User: The target is the cell division protein BolA from Erwiniaceae: MKDSEIKKLLITSLPLEKVYVSSDSSNYFKIIAVGKIFSKLNYVQKQQLIYKQLAKYISNNTIHAISIKTYTPEEWSSNKEIGNF
The starting antibody Fv is: VH: EVKLVESGGGLVQPGGSLRLSCATSGFTFSSYLMAWVRQPPGKALEWLAFIYSSNNDGTTDYSASVKGRFTISRDNSQSILYLQMNTLRAEDSATYYCARGADFEARMAYWGQGTLVTVSA VL: QVLMTQTPLSLPVSLGDQASISCRSSQSLLQSFPEDVLEWYLQKPGQSPKLLIYKASNRFSGVPDRFSGSGSGTDFTLKISRVEAEDLGVYYCFQISLTEDTFGGGTKLEIK

Predicted structure:
Amino acid sequence: MKDSEIKKLLITSLPLEKVYVSSDSSNYFKIIAVGKIFSKLNYVQKQQLIYKQLAKYISNNTIHAISIKTYTPEEWSSNKEIGNF
Amino acid sequence: EVKLVESGGGLVQPGGSLRLSCATSGFTFSSYLMAWVRQPPGKALEWLAFIYSSNNDGTTDYSASVKGRFTISRDNSQSILYLQMNTLRAEDSATYYCARGADFEARMAYWGQGTLVTVSA
Amino acid sequence: QVLMTQTPLSLPVSLGDQASISCRSSQSLLQSFPEDVLEWYLQKPGQSPKLLIYKASNRFSGVPDRFSGSGSGTDFTLKISRVEAEDLGVYYCFQISLTEDTFGGGTKLEIK
Repeated sequence: MKDSEIKKLLITSLPLEKVYVSSDSSNYFKIIAVGKIFSKLNYVQKQQLIYKQLAKYISNNTIHAISIKTYTPEEWSSNKEIGNF
Repeated sequence: EVKLVESGGGLVQPGGSLRLSCATSGFTFSSYLMAWVRQPPGKALEWLAFIYSSNNDGTTDYSASVKGRFTISRDNSQSILYLQMNTLRAEDSATYYCARGADFEARMAYWGQGTLVTVSA
Repeated sequence: QVLMTQTPLSLPVSLGDQASISCRSSQSLLQSFPEDVLEWYLQKPGQSPKLLIYKASNRFSGVPDRFSGSGSGTDFTLKISRVEAEDLGVYYCFQISLTEDTFGGGTKLEIK
């Protein structure tokens, strides 16, 4: 599964201000999602919101593993991790 | 009232270029997904491109039939959507519509009246 | 590539009849998204298209309740419970997938 396909799936399904997806050759994907939607959610709720969109691909091994980081726009403005994607 | 008005259509020679505009009003333009769709005379609708809102990363998506030749873009300060069409062919002759999405409801909830493009030697 | 096949190509009706229009995809739309991202549009003669149904079964604002969408996966149906003169025109389905977004070929609803 391609990085661009995961990005399209997430921006189609959720109101996210930014989405960054990177991967390695083993279908391990790193996802950064930035959105106002996260401001009222706890850690588990944030993870589940993203996992729900990807669940089918995880269960059929199209996606081997994912790492999800979520930020509000305010949290993102102070974050230095953009260079890793 | 949501209003979309396409312009810039006309007669152009094969291999030529044309830029279509879609002037919008009645909504916060930057918040919505926008689309271009065409319809050759007497034929079915054909989706061409989406440009996502600023709240959805502003990503673009193209049909295979126009990828590499057409460019969708938006000017959020003027509330205008554009379609740059290069390397035009006779099969690109159609009425071109712009459309606005309704967030997570639909991709093309509101449509303009269309502008006619004719590619002819 | 996802192909959308609409049937029939032409559907002649009398006013007040129930009409049923089919749209079939070459692969399940649930392969791309957890919901069916399928929309129905009506283009009346000489007019721009208008949205009727989104996500297979949800009526867009202002659409009369005589329009209903159903189906999932590969097979989708638009029903009109009582056809009115304003319902005449060409109906299109539209699907969104991860690789390509496509219209069906259209179904013309006309008076017999």
How does it sit?

Model: It has no reliably predicted placement on BolA. All structures and binding changes here come from computation, not measurement. Binder residues are marked HC or LC, for heavy or light chain, and the rest are BolA's. Numbering runs sequentially along each chain.

User: Gain, loss or no change from leucine in place of LC Ser32?

Model: A predicted loss. This CDR-L1 change trades a small hydroxyl for a hydrophobic branch, but neither version docks convincingly, so contacts cannot explain it. The starting sequence remains the working design.

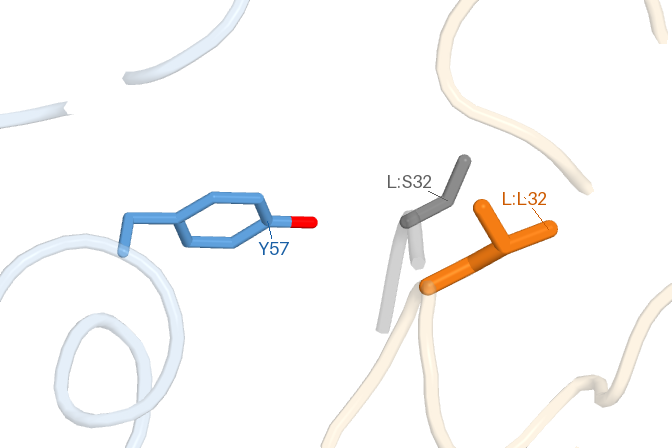
Leucine in place of LC Ser32 near Tyr57, with old side chains gray, new ones orange and target residues blue. In every panel, a dashed line is a polar contact in that particular model; the discussion ignores those that don't recur across predictions.

User: Evaluate aspartate in place of HC Thr59.

Model: Predicted affinity increases greatly. A well-defined pose appears, with this CDR-H2 aspartate forming a salt bridge to Lys7 on a target helix. Neutral threonine cannot make that charge pair, which plausibly anchors the loop. This becomes the working design.

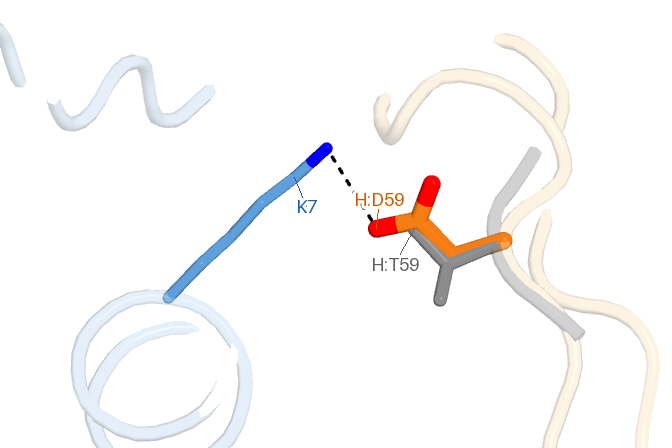
Aspartate in place of HC Thr59 beside Lys7, with the old binder overlaid on the new pose.

User: Does tryptophan in place of both HC Asn56 and HC Asp57, with threonine in place of HC Arg107, reduce binding?

Model: Yes, predicted binding falls sharply, and the pose becomes uncertain. In the working design, HC Asn56 rests against Lys7 and Ile11 and hydrogen-bonds with Lys7 and the Val19 backbone. HC Asp57 pairs with Lys7 and Lys18, while HC Arg107, in CDR-H3, hydrogen-bonds to Thr12. Bulky rings may suit that polar network poorly, but no single change can be blamed.

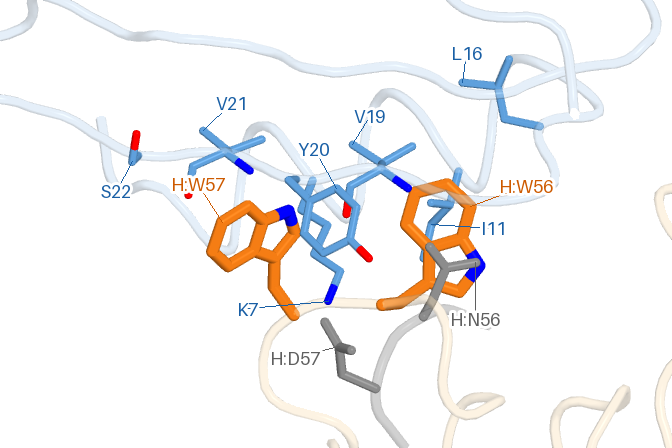
Tryptophans in place of HC Asn56 and HC Asp57, overlaid on the earlier pose near Lys7, Ile11 and Val19.

User: Would asparagine in place of HC Asp103 and LC Leu30, plus glycine in place of HC Arg107, be a gain or a loss?

Model: A large predicted loss, with no dependable pose. HC Asp103 only grazes Ile11 and Thr12, and LC Leu30 bonds to Lys56 through its backbone. Glycine cannot supply arginine's side-chain bond to Thr12, which is one possible cause.

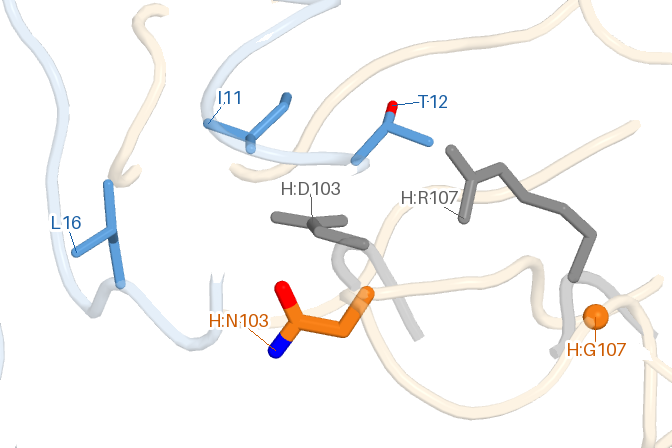
Asparagine in place of HC Asp103 and glycine in place of HC Arg107, with Ile11, Thr12 and Leu16.

User: Does the mutant with serine in place of HC Asn55, arginine in place of HC Asn56 and glutamate in place of HC Asp57 show enhanced affinity?

Model: No, predicted affinity is greatly diminished, and the docking is unresolved. HC Asn55 makes a backbone hydrogen bond to Lys18, beside its neighbours' contacts with Lys7, Ile11 and Val19. Arginine may be repelled by the lysines, and glutamate keeps its charge but may reach too far.

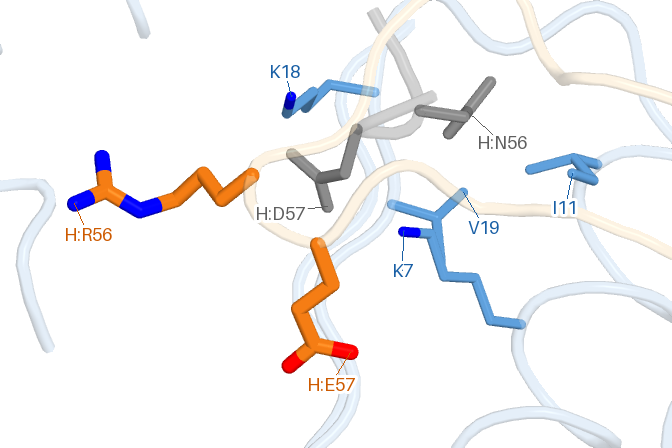
Arginine in place of HC Asn56 and glutamate in place of HC Asp57, overlaid on the earlier pose near Lys7, Ile11, Lys18 and Val19.

User: Is tryptophan in place of HC Asp57, alone, expected to increase affinity?

Model: No; a large decrease is expected. This change is enough to unsettle the pose, probably because a big neutral ring replaces a short carboxylate that bridges Lys7 and Lys18.

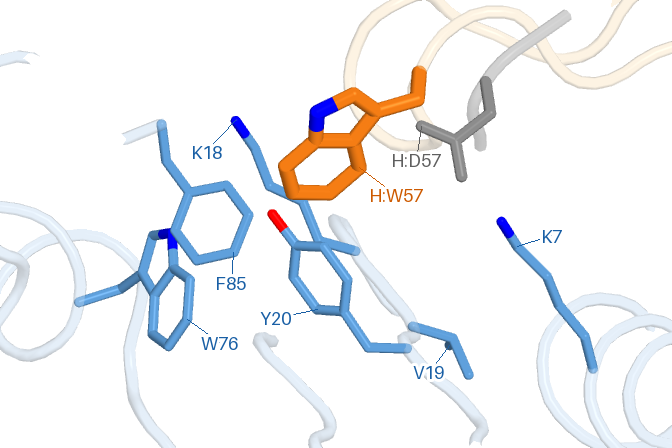
Tryptophan in place of HC Asp57, with Lys7, Lys18, Val19 and Tyr20.

User: Gain, loss or no change from asparagine in place of HC Asp103 by itself?

Model: A predicted loss. The light touch on Ile11 and Thr12 gives way to no consistent contact. HC Asp59 now leans on Lys7, but HC Asn55 loses its bond to Lys18, HC Asn56 its packing on Ile11, and HC Asp57 its bridge to Lys7. The cost seems indirect, falling on CDR-H2.

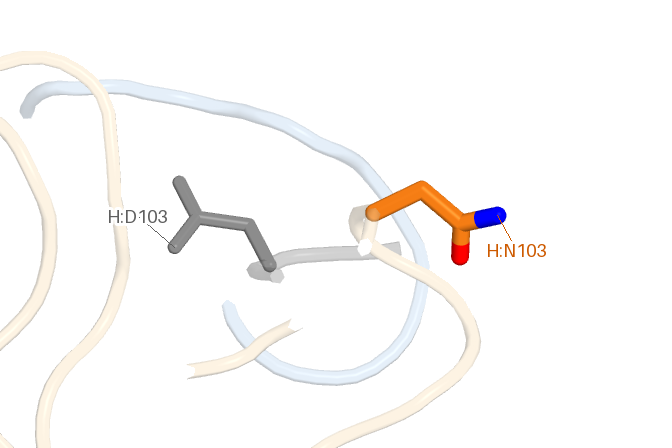
Asparagine in place of HC Asp103, with the old binder overlaid on the new pose and no target residue close enough to draw.

User: Evaluate that same asparagine together with tyrosine in place of HC Phe104 and isoleucine in place of HC Ala109.

Model: Predicted affinity increases, and this becomes the working design. HC Asn103 now nestles against Ile11. HC Tyr104 covers Ser13, Leu14 and Pro15 just as phenylalanine does, while neither residue at HC 109 steadily touches BolA. Since the asparagine alone is unfavourable, its partners apparently matter, though their shares are unknown.

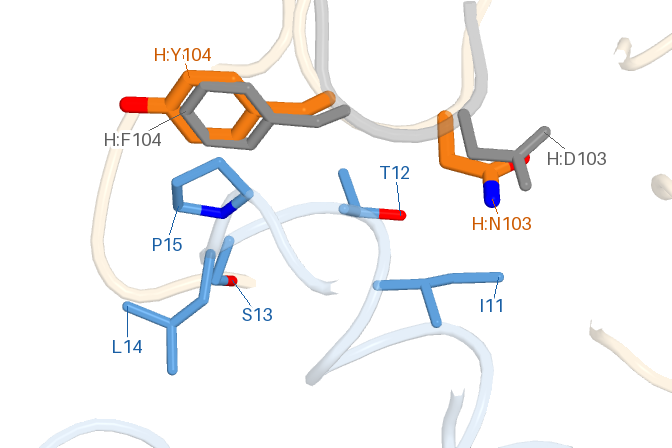
Tyrosine in place of HC Phe104 and asparagine in place of HC Asp103, beside the stretch from Ile11 to Pro15.

User: Does serine in place of LC Phe33 reduce binding?

Model: Yes, the prediction drops steeply. This CDR-L1 ring lies against Leu9 and Thr12, whereas serine only brushes Leu9, Lys56 and Tyr57. LC Gln31 also loses its backbone bond to Tyr57, and LC Leu98 its packing on Lys8. The ring probably both covers nonpolar surface and seats the light chain.

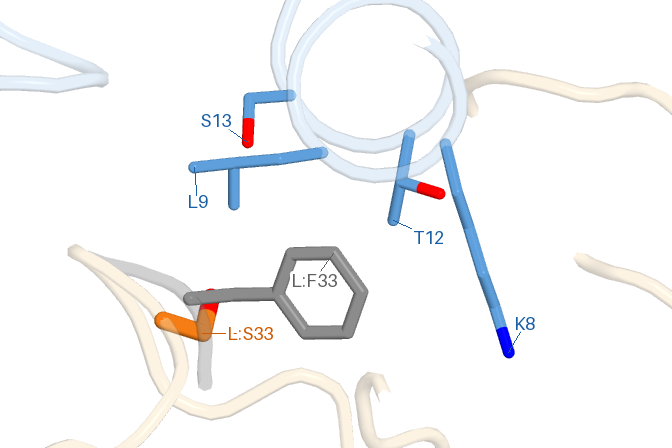
Serine in place of LC Phe33, with Lys8, Leu9, Thr12 and Ser13.

User: Would leucine in place of HC Tyr52 be a gain or a loss?

Model: Neither one, as predicted. Both side chains pack against Ile11, suggesting that hydrophobic contact is enough at this CDR-H2 position. The working design keeps tyrosine.

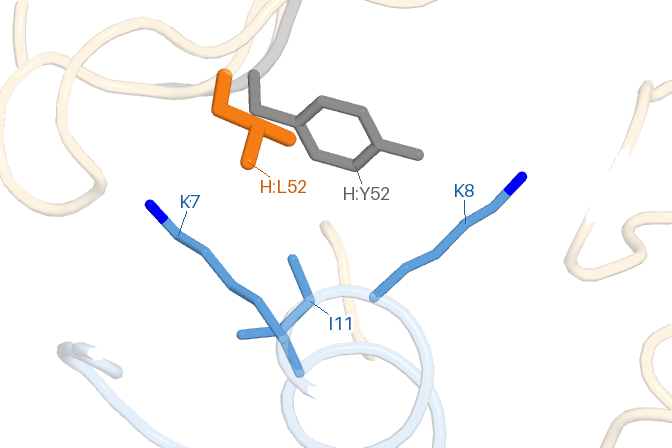
Leucine in place of HC Tyr52, with Lys7, Lys8 and Ile11.

User: Does the mutant with serine in place of HC Arg107 show enhanced affinity?

Model: No, predicted affinity is diminished. The hydrogen bond to Thr12 disappears and nothing replaces it. Serine has a hydroxyl but is probably too short to reach.

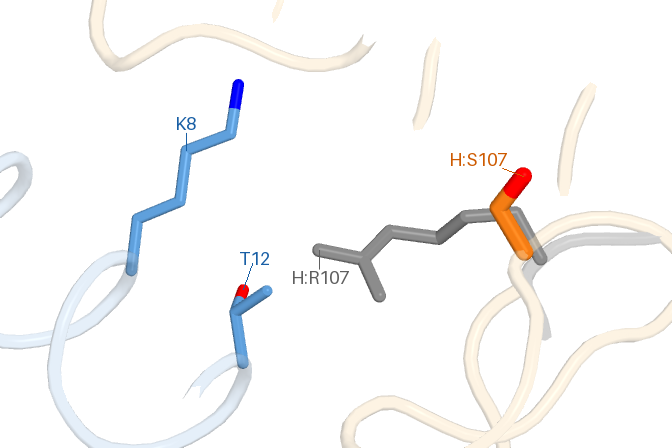
Serine in place of HC Arg107, with Lys8 and Thr12.

User: Is alanine in place of HC Tyr104, with isoleucine in place of LC Phe33 and threonine in place of LC Glu35, expected to increase affinity?

Model: No; a large decrease is expected. Alanine keeps Pro15 and adds a backbone bond with Ile11, but gives up Ser13 and Leu14. Isoleucine keeps Thr12 but leaves Leu9, which LC Pro34 picks up. LC Gln31 loses its bond to Tyr57, and LC 35 skims Ser13 either way. Removing both rings is the likeliest cause.

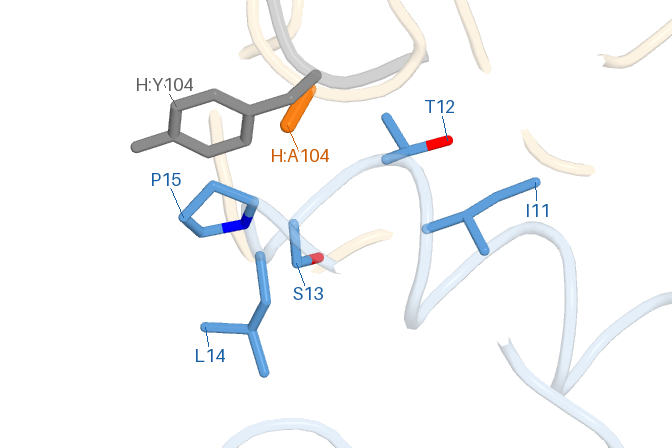
Alanine in place of HC Tyr104, beside the stretch from Ile11 to Pro15.

User: Gain, loss or no change from aspartate in place of HC Asn56, tyrosine in place of HC Asn103 and valine in place of HC Tyr104?

Model: A large predicted loss. HC 56 comes away from Ile11, perhaps because charge suits that nonpolar neighbour poorly. HC 103 still contacts Ile11, while valine reaches Leu14 and Pro15 but misses Ser13. Also gone are HC Asp57's bridge to Lys7, LC Pro34's packing on Gln53 and LC Lys55's bond to the Thr12 backbone. The changes' effects cannot be separated.

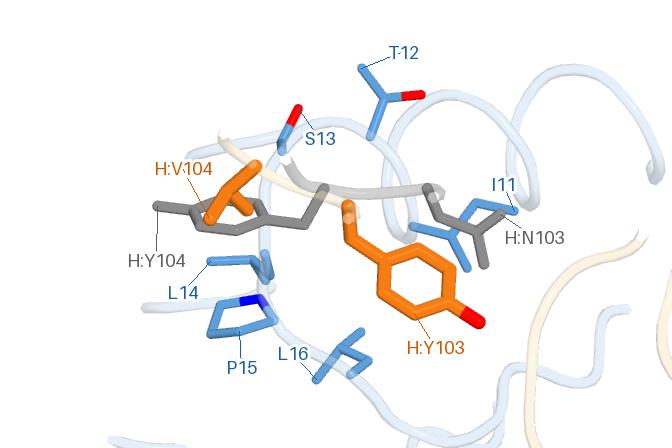
Valine in place of HC Tyr104 and tyrosine in place of HC Asn103, beside the stretch from Ile11 to Leu16.

User: Evaluate glycine in place of HC Ser53, tyrosine in place of HC Arg107 and valine in place of LC Ile96.

Model: Predicted affinity increases, making this the working design. Tyrosine preserves the hydrogen bond to Thr12 and also packs against it. HC 53 has no lasting contact in either form, and LC 96 still just grazes Lys8. Nearby, HC Tyr52 gains Lys8, and HC Asn55 gains Glu17 and a bond to the Leu16 backbone. The ring may help, or glycine may let CDR-H2 settle; neither is isolated.

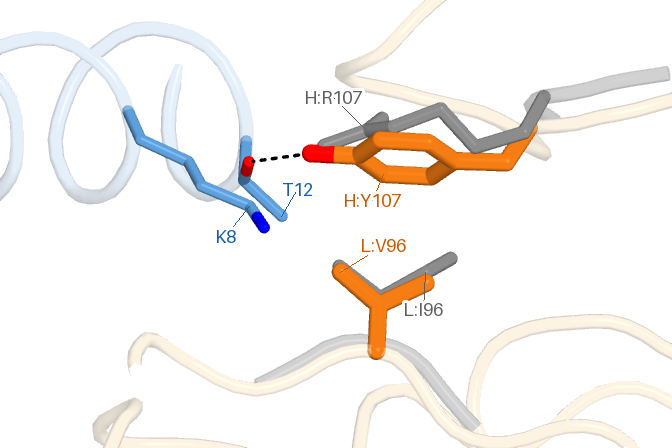
Tyrosine in place of HC Arg107 and valine in place of LC Ile96, with Lys8 and Thr12.

User: Does isoleucine in place of HC Tyr104, with arginine in place of LC Leu98 and tyrosine in place of LC Asp101, reduce binding?

Model: Yes, predicted binding falls greatly, and the antibody docks differently. HC 104 moves from Ser13, Leu14 and Pro15 to Tyr71, Trp76, Asn79 and Phe85. In CDR-L3, LC 98 exchanges packing on Glu5, Lys8 and Leu9 for a bond to the Ser23 backbone, and LC 101 swaps its Lys8 salt bridge for a hydrogen bond to Lys30. Removing an acid and adding a base beside Lys8 plausibly disfavours the original site.

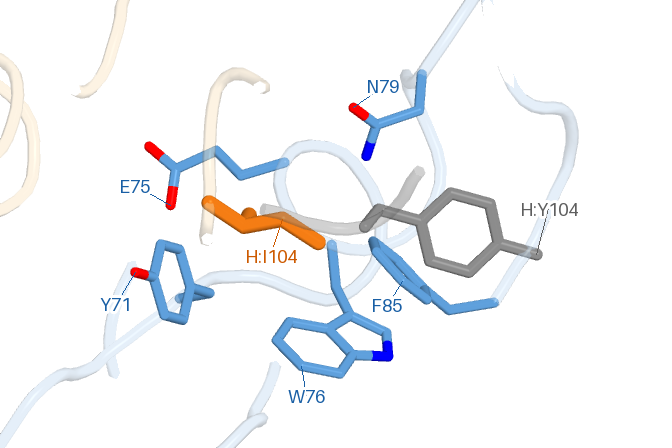
Isoleucine in place of HC Tyr104 near Tyr71, Trp76, Asn79 and Phe85, with the old binder overlaid on the new pose.

User: Which design is best overall?

Model: The one carrying HC Gly53, HC Asp59, HC Asn103, HC Tyr104, HC Tyr107, HC Ile109 and LC Val96. It has a confidently modelled interface and far better predicted binding than the start: VH: EVKLVESGGGLVQPGGSLRLSCATSGFTFSSYLMAWVRQPPGKALEWLAFIYGSNNDGDTDYSASVKGRFTISRDNSQSILYLQMNTLRAEDSATYYCARGANYEAYMIYWGQGTLVTVSA VL: QVLMTQTPLSLPVSLGDQASISCRSSQSLLQSFPEDVLEWYLQKPGQSPKLLIYKASNRFSGVPDRFSGSGSGTDFTLKISRVEAEDLGVYYCFQVSLTEDTFGGGTKLEIK

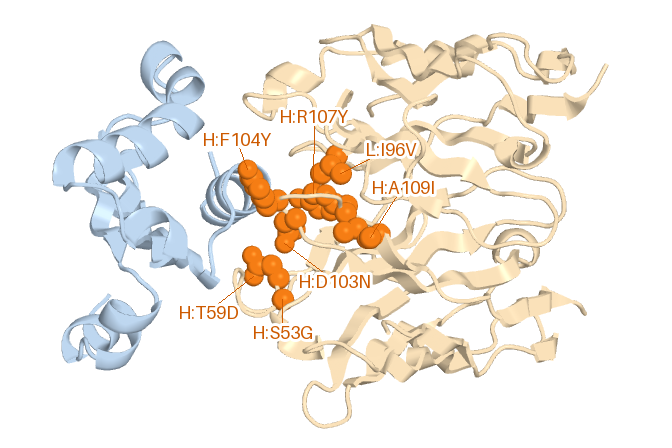
The final complex, with the target pale blue, the binder pale orange and side chains that differ from the start as orange spheres.

User: What does this target want from a binder?

Model: The predictions favour acids facing its helical lysines: HC Asp59 at Lys7, and LC Asp101 and framework HC Asp61 at Lys8. They also favour HC Asp57 over tryptophan, although its salt bridges do not persist in the final model.

Nonpolar surface appears to need covering, with LC Phe33 and LC Leu98 on Leu9, tyrosine or leucine at HC 52 on Ile11, and an aromatic ring at HC 104 across Ser13 to Pro15. Thr12 suits a long hydrogen-bonding side chain at HC 107. Around these, HC Asn55 and HC Asn56 fit against Ile11, with HC Asn55 reaching the strand at Val19, while CDR-L1 backbone bonds hold Lys56 and Tyr57.

The predictions argue against shrinking LC 33 or HC 107 and, less certainly because these changes come in groups, against removing the HC 104 ring, crowding HC 56 or putting positive charge beside the lysines.